Student: The target is an acylphosphatase from an unclassified Candidatus Micrarchaeota archaeon: MVFGKFVNVNARIHVDGLVQGVNYRSFTFSNARELGIVGSVENLPDGTVGIECEGEKKLIEQFVALCKRGPSGALIRKVDVAYGKPRGKFKNFSVKF

The starting binder is an antibody Fv: VH: QVQLKQSGAELVRPGASVKLSCKASGYLFNVFGMNWLKKRPGQGLEWIARIDLDDGEIYYNENFKDKATLTAEKSSSNVYMQLSSLTSEDSAVYFCARSPPKGSSINPRLINVWGTGTTVTVSS VL: DIVMTQSQKFMSTSGGDRVSITCKTSQNIGNDVAWFQQKPGQSPKLLIYSASTRHTGVSDRFTGSGSGTEFIFTISYAQSEDLADYFCHQIKTDPTTFGAGTKLELK

Folding the sequences together gives this model.
Amino acid sequence: MVFGKFVNVNARIHVDGLVQGVNYRSFTFSNARELGIVGSVENLPDGTVGIECEGEKKLIEQFVALCKRGPSGALIRKVDVAYGKPRGKFKNFSVKF
Amino acid sequence: QVQLKQSGAELVRPGASVKLSCKASGYLFNVFGMNWLKKRPGQGLEWIARIDLDDGEIYYNENFKDKATLTAEKSSSNVYMQLSSLTSEDSAVYFCARSPPKGSSINPRLINVWGTGTTVTVSS
Amino acid sequence: DIVMTQSQKFMSTSGGDRVSITCKTSQNIGNDVAWFQQKPGQSPKLLIYSASTRHTGVSDRFTGSGSGTEFIFTISYAQSEDLADYFCHQIKTDPTTFGAGTKLELK
């Protein structure tokens, strides 16, 4: 039996729509904590939400799917995702200003 | 909302077997772990076993490997524990409890959500 | 198996005071300890993990500290809703093991 290896990735997620003031950052924080993903989420000056996260590839893919759905109060028009090599710069998941 | 709903109380005879169920909802069932634990009055909790739902691997406490058998049904988000050859020492409250995914930044042995508990009474 | 010892079975509070519960381990477990609260007729609730990390939604009145073989759980200002059983859990190695619990009572 071949035991699969865990592969870590970095993901940068940009969420456009009615996504500020609708508990999007709280939703993101809770799901990241549940999945054991590190990174940050912030409201951006243009009204969008930016997320950078790192974790095991399968878990990051699940997290991206959750971010595309968003909380019930959000109207999500577009989600852009860019994957890359982990940078090792996060120790937890935080909400940033 | 994350919930772990357990089957109802069981009254069973010595020597019989019982199968307890734990229905999960409100989270990605197939990426988390699930534990079973035993609580007897006046005694501490005992960890019985853990199943990792992503790959189906099961870890047993040596003291329970001939007593307990874990199975899961992914399509219904259920985890089961069968207890065999019941004695009065098996009378207890049994909990299912969720652990973080393997490969996450959080220790996969952590228990972060507990089920409602099932009382098993083995009568003589 | 790693033995988890909570030497106090009962503790009393008059309300508004600081309460500290100690958990000692038979082996060094780093910071691989969690603290749970359980009220009568309810399931346990995770309060603290990794020795000092507060679980999401848990009041900042609850803190954890220590490492290695001695861990301390503290309620900074005990309230009536804090009357419960509190127990530690080592998660360094299987079988994971629990303290016997400390019941916090009024008076």

Where do they meet?

Tutor: Around the target's helical residues R33, E34, L35, L59, Q62 and L66, strand residue E56, and loop residues K5, F6 and G36. HC and LC mark the antibody's heavy and light chains, each numbered sequentially; unmarked residues are the target's. All structures and binding effects here are computed, not measured.

Student: I'm curious whether S to N at HC position 105, with T to V at LC position 56, is predicted to hold the target more firmly.

Tutor: No, just as firmly. In CDR-H3, asparagine keeps serine's backbone-to-backbone hydrogen bond with G36 but loses a second one. In CDR-L2, valine gives up faint contact with F29 and R33. The starting design remains the current lead.

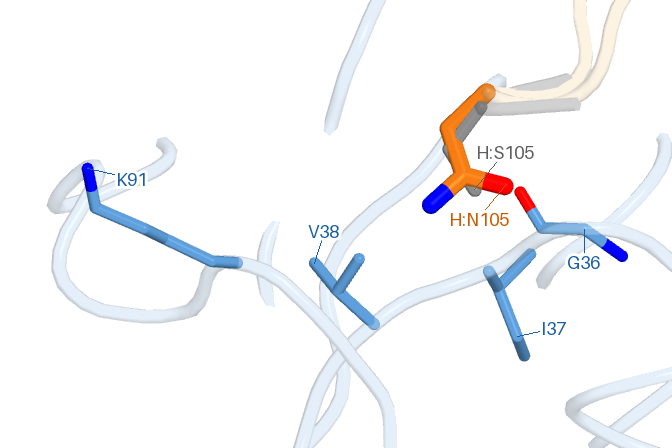
HC S105N near G36, I37, V38 and K91, with the old side chain gray, the new orange and target residues blue. In every panel, a dashed line is a polar contact in that particular model; a bond that most other predictions lack is treated as absent in the text.

Student: Is predicted binding impaired by T to V at LC position 56 alone?

Tutor: No, it's preserved. Similarly sized valine still grazes R33, so threonine's hydroxyl seems dispensable. The lead stands.

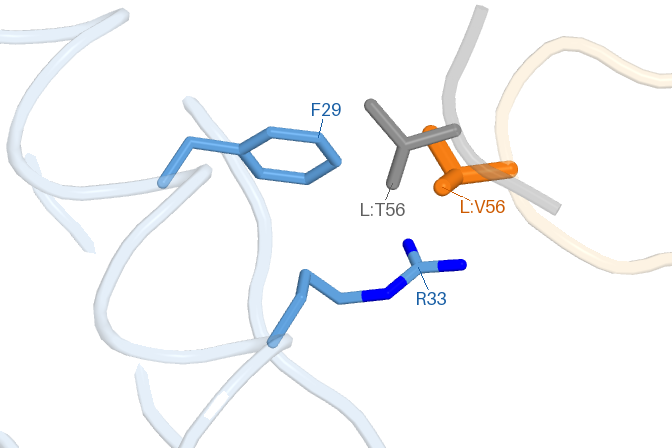
LC T56V near F29 and R33.

Student: Is the variant with F to H at HC position 32 and P to L at HC position 101 a worse predicted binder?

Tutor: Yes, far worse, with no reliable placement. HC F32, in CDR-H1, rests against E34 and L35, and HC P101, in CDR-H3, against L59. Added polarity or lost loop rigidity could be responsible; this round cannot separate them.

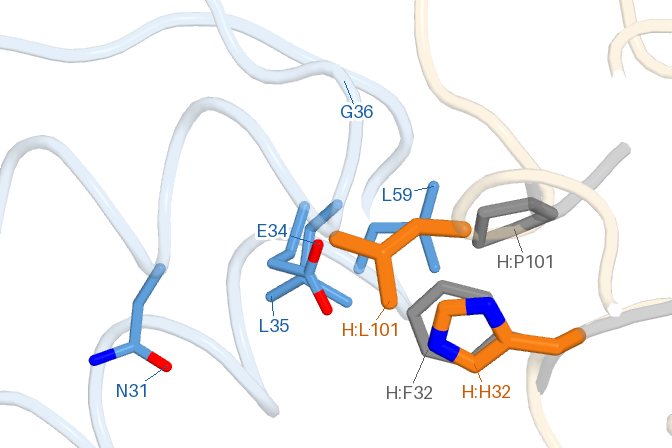
HC F32H and P101L, overlaid on the earlier pose, near E34, L35 and L59.

Student: Is I to T at HC position 106 harmful or helpful?

Tutor: Neither, the prediction suggests. Isoleucine leans on G36 and the smaller threonine only brushes it, so that contact apparently contributes little. The lead is unchanged.

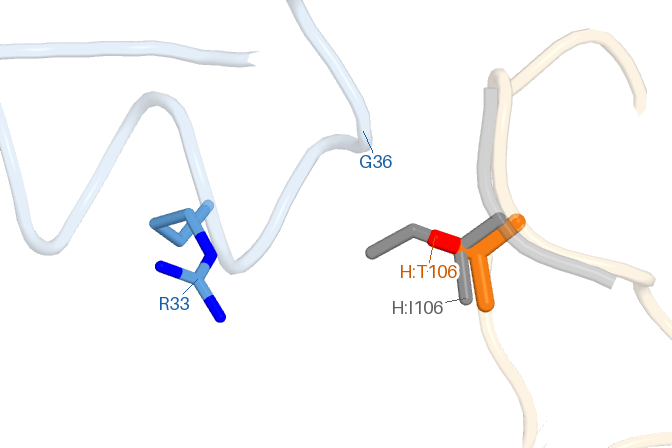
HC I106T near R33 and G36.

Student: Is P to R at HC position 101, with R to F at LC position 54, expected to enhance or reduce affinity?

Tutor: Expected to reduce it greatly, and the docking becomes uncertain. A long, charged side chain may suit L59 poorly, though LC R54 also skims R33, so either edit could be responsible.

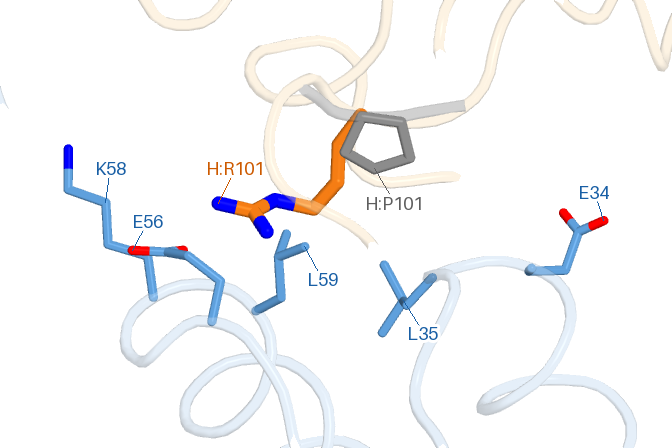
HC P101R, overlaid on the earlier pose, near E34, L35, K58 and L59.

Student: If we change L to H at HC position 28, do we lose predicted affinity?

Tutor: Yes, it falls sharply. This CDR-H1 leucine lies against Q62, and with histidine no dependable pose emerges. Perhaps a rigid ring fits badly beside that helix.

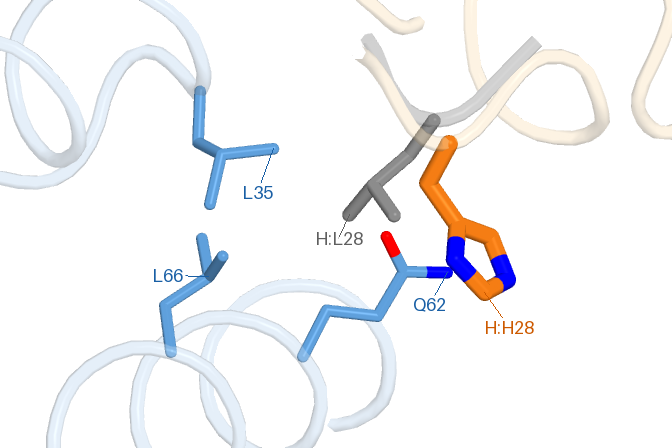
HC L28H near L35, Q62 and L66.

Student: Does S to G at HC position 105 give a firmer modelled hold?

Tutor: Yes, firmer, and it becomes the current lead. The hydrogen bonds to G36 disappear, as does the packing of HC S104 and HC I106 there. However, HC L28 gains L35 and L66, and HC D54 meets K58. Glycine's flexibility may let the antibody settle onto the leucines.

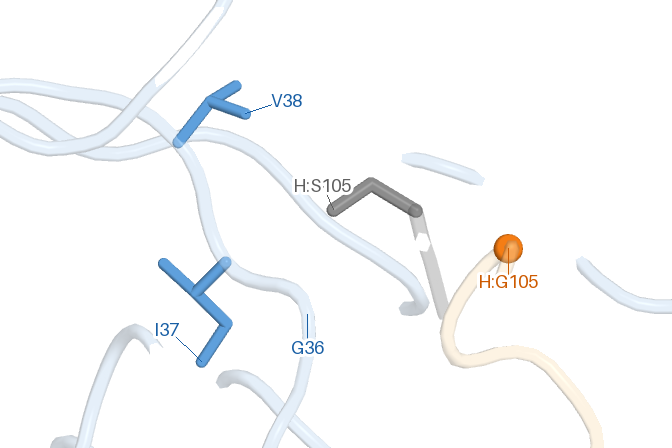
HC S105G near G36, I37 and V38.

Student: Is predicted binding impaired by I to E at HC position 106?

Tutor: Yes, impaired. Isoleucine now just grazes R33, and glutamate makes no lasting contact. No salt bridge forms, so the charge may bring a cost without a partner.

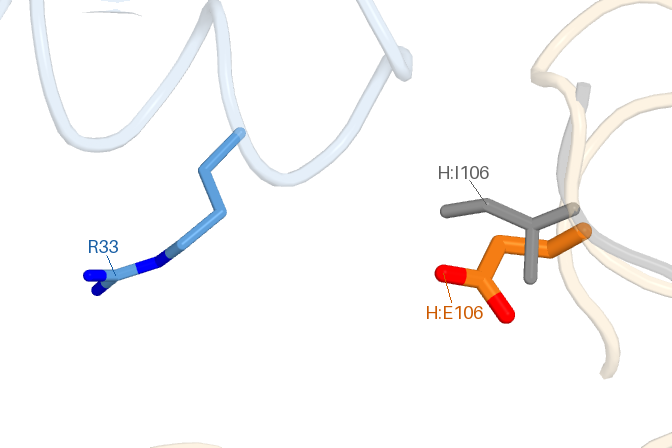
HC I106E near R33.

Student: Is the variant with I to Y at HC position 106 predicted to bind worse?

Tutor: No, better, and it becomes the current lead. Where isoleucine hardly reaches R33, tyrosine hydrogen-bonds to its backbone and lies against G36. Glycine has no side chain, which plausibly leaves room for a flat ring.

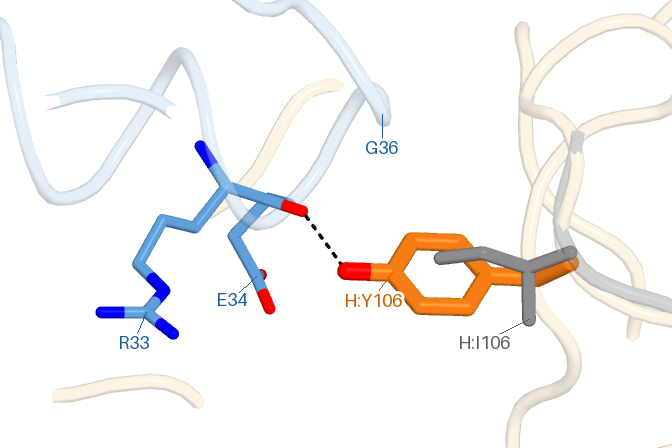
HC I106Y near R33, E34 and G36.

Student: Is P to I at HC position 101 harmful or helpful?

Tutor: Very harmful, by the prediction, and no convincing pose remains. Isoleucine is hydrophobic too, so proline's value beside L59 probably lies in its compact shape or backbone constraint. That would also fit the leucine and arginine variants.

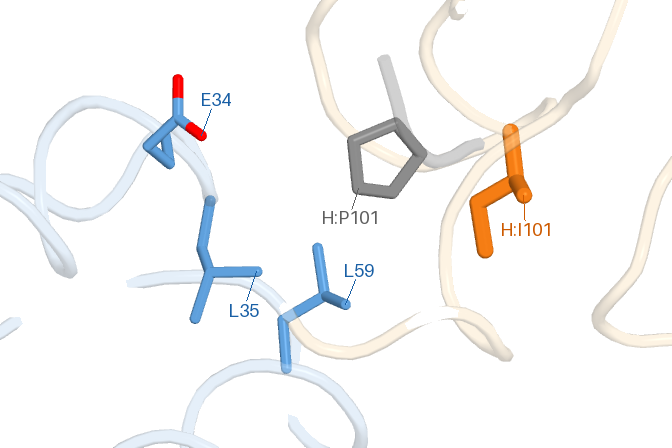
HC P101I, overlaid on the earlier pose, near E34, L35 and L59.

Student: Are G to D at HC position 103 and S to G at HC position 104 together expected to enhance or reduce affinity?

Tutor: Expected to reduce it severely, leaving the placement unresolved. HC G103 skims F6, E56 and L59; HC S104 skims L35, G36 and L59. Aspartate might crowd this spot or repel E56, but the new glycine could also unsettle the loop.

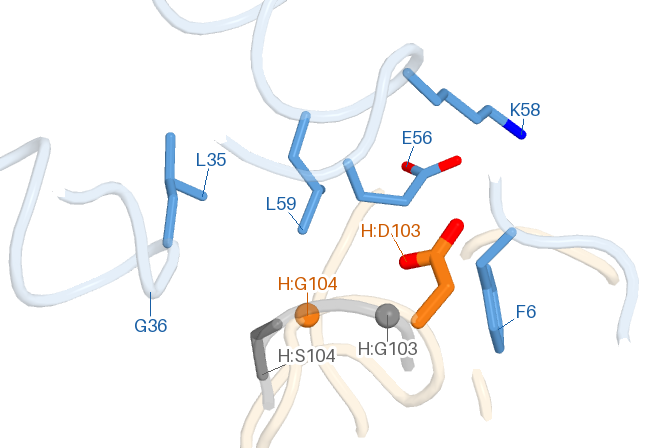
HC G103D and S104G, overlaid on the earlier pose, near F6, L35, E56 and L59.

Student: If we change F to S at HC position 32, do we lose predicted affinity?

Tutor: Yes, it falls steeply. Serine loses the ring's contacts with E34 and L35, and HC Y106 comes off G36, although HC Y27 picks up L66. A large nonpolar surface seems necessary here, consistent with the histidine variant.

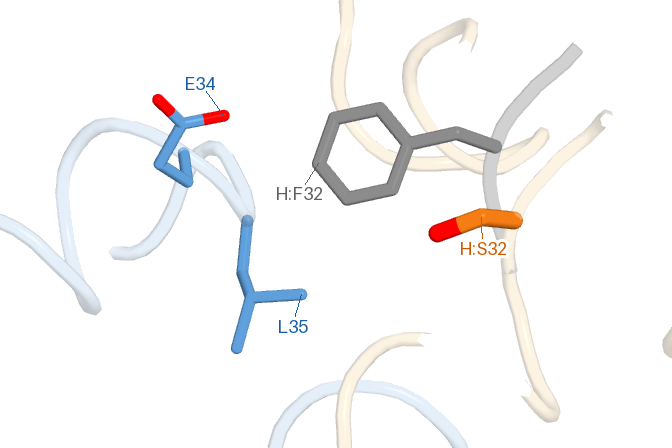
HC F32S near E34 and L35.

Student: I wonder whether S to F at HC position 104 gives a firmer predicted hold.

Tutor: No, much less firm, with no trustworthy pose. Serine only lightly touches L35, G36 and L59, but there may be no room for a ring.

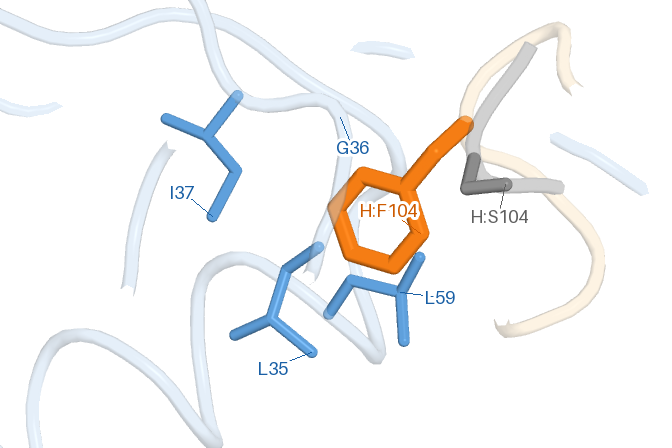
HC S104F, overlaid on the earlier pose, near L35, G36, I37 and L59.

Student: Is modelled binding impaired by L to Q at HC position 28?

Tutor: No, it's preserved. Glutamine keeps leucine's contact with L66 and trades L35 for a hydrogen bond to Q62. Polarity is thus tolerated, suggesting histidine's problem is shape, though that round uses an earlier lead. Leucine stays.

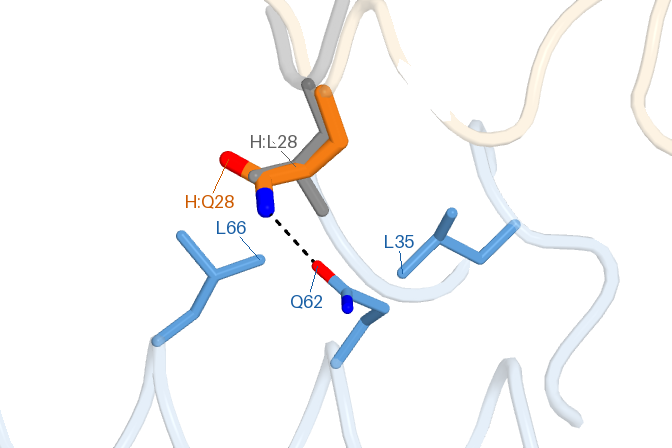
HC L28Q near L35, Q62 and L66.

Student: Is the variant with D to Y at HC position 52 and K to Q at HC position 102 a worse predicted binder?

Tutor: No, a better one, and both edits enter the current lead. HC position 52, in CDR-H2, has no persistent target contact either way, and glutamine rests on F6 as lysine does. HC P101 gains L35, while HC D54 loses a salt bridge with K58. These contacts don't clearly explain the gain, and neither edit can take sole credit.

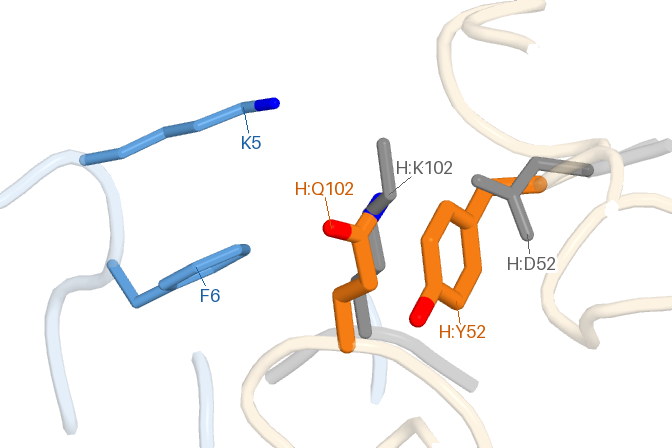
HC D52Y and K102Q, shown with K5 and F6.

Student: Is reverting Y to I at HC position 106 harmful or helpful?

Tutor: Harmful, the prediction says. The hydrogen bond to the R33 backbone goes, leaving only glancing contact with R33 and G36. That supports keeping tyrosine.

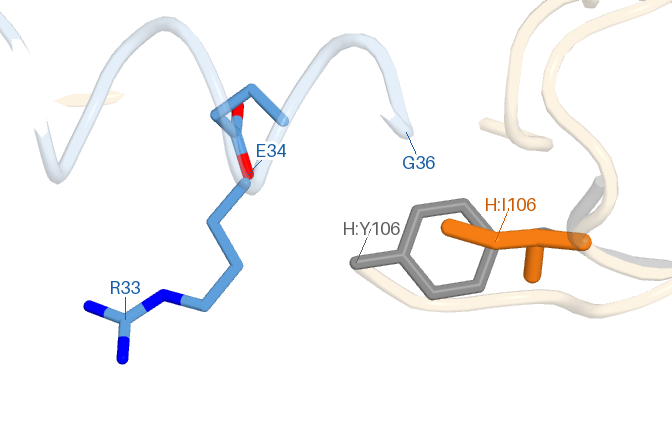
HC Y106I near R33, E34 and G36.

Student: Is R to H at HC position 98 expected to enhance or reduce affinity?

Tutor: Expected to reduce it drastically, with no settled pose. This CDR-H3 arginine forms a salt bridge with E34, which the shorter, mostly neutral histidine probably cannot replace.

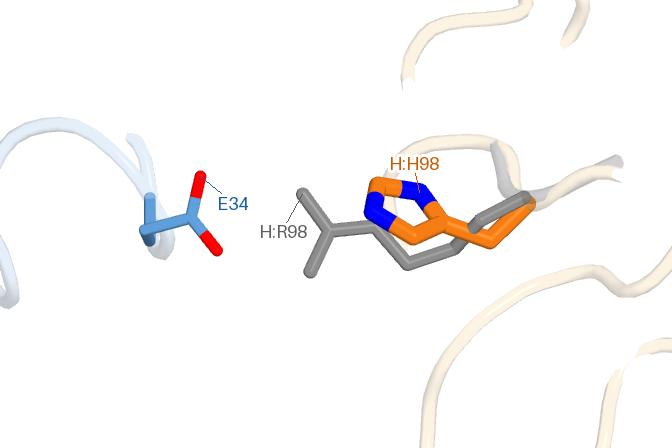
HC R98H, overlaid on the earlier pose, near E34.

Student: If we change G to D at HC position 56 and T to V at LC position 56, do we lose predicted affinity?

Tutor: No, it's kept. Neither glycine nor aspartate engages the target steadily from CDR-H2. Valine gives up a hydrogen bond that LC T56 now makes to R33, and HC P101 loses L35, at no evident net cost. The lead stands.

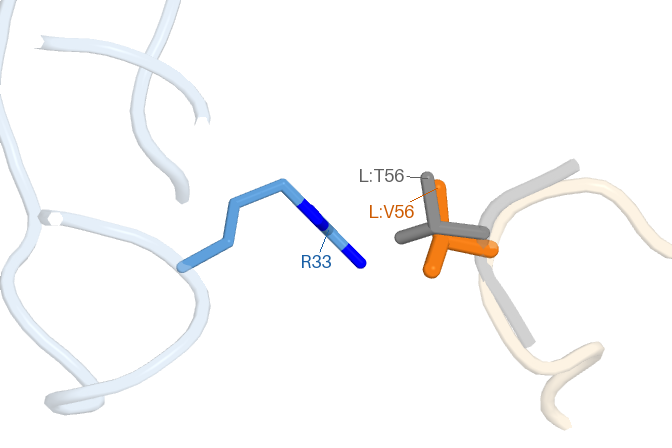
LC T56V near R33.

Student: Which design is best overall?

Tutor: The one carrying HC D52Y, K102Q, S105G and I106Y: VH: QVQLKQSGAELVRPGASVKLSCKASGYLFNVFGMNWLKKRPGQGLEWIARIYLDDGEIYYNENFKDKATLTAEKSSSNVYMQLSSLTSEDSAVYFCARSPPQGSGYNPRLINVWGTGTTVTVSS VL: DIVMTQSQKFMSTSGGDRVSITCKTSQNIGNDVAWFQQKPGQSPKLLIYSASTRHTGVSDRFTGSGSGTEFIFTISYAQSEDLADYFCHQIKTDPTTFGAGTKLELK

It is predicted to bind far better than the start, with moderate confidence in its interface.

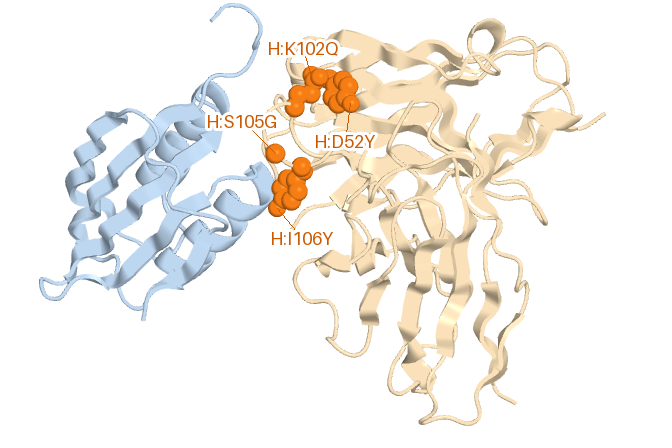
The final complex, target pale blue and binder pale orange, with changed side chains as orange spheres.

Student: So what does this target want from a binder?

Tutor: The predictions favor covering L35, L59 and L66 while pairing E34 with arginine at HC position 98. That cover comes from the aromatic HC F32, the compact HC P101, HC V31, and leucine at HC position 28, where glutamine also serves.

In CDR-H3, they favor glycine at HC position 105 and tyrosine at HC position 106, reaching the R33 backbone and G36. HC Q102 on F6 and HC Y52 are supported only as a pair. The final model also bridges HC D55 to K5, which is untested, while the hydrogen bond from LC T56 to R33 appears optional.

They disfavor replacing HC R98, F32 or P101, and placing histidine at HC position 28, bulk at HC position 104 or glutamate at HC position 106. HC G103 and S104 are safest left as they are.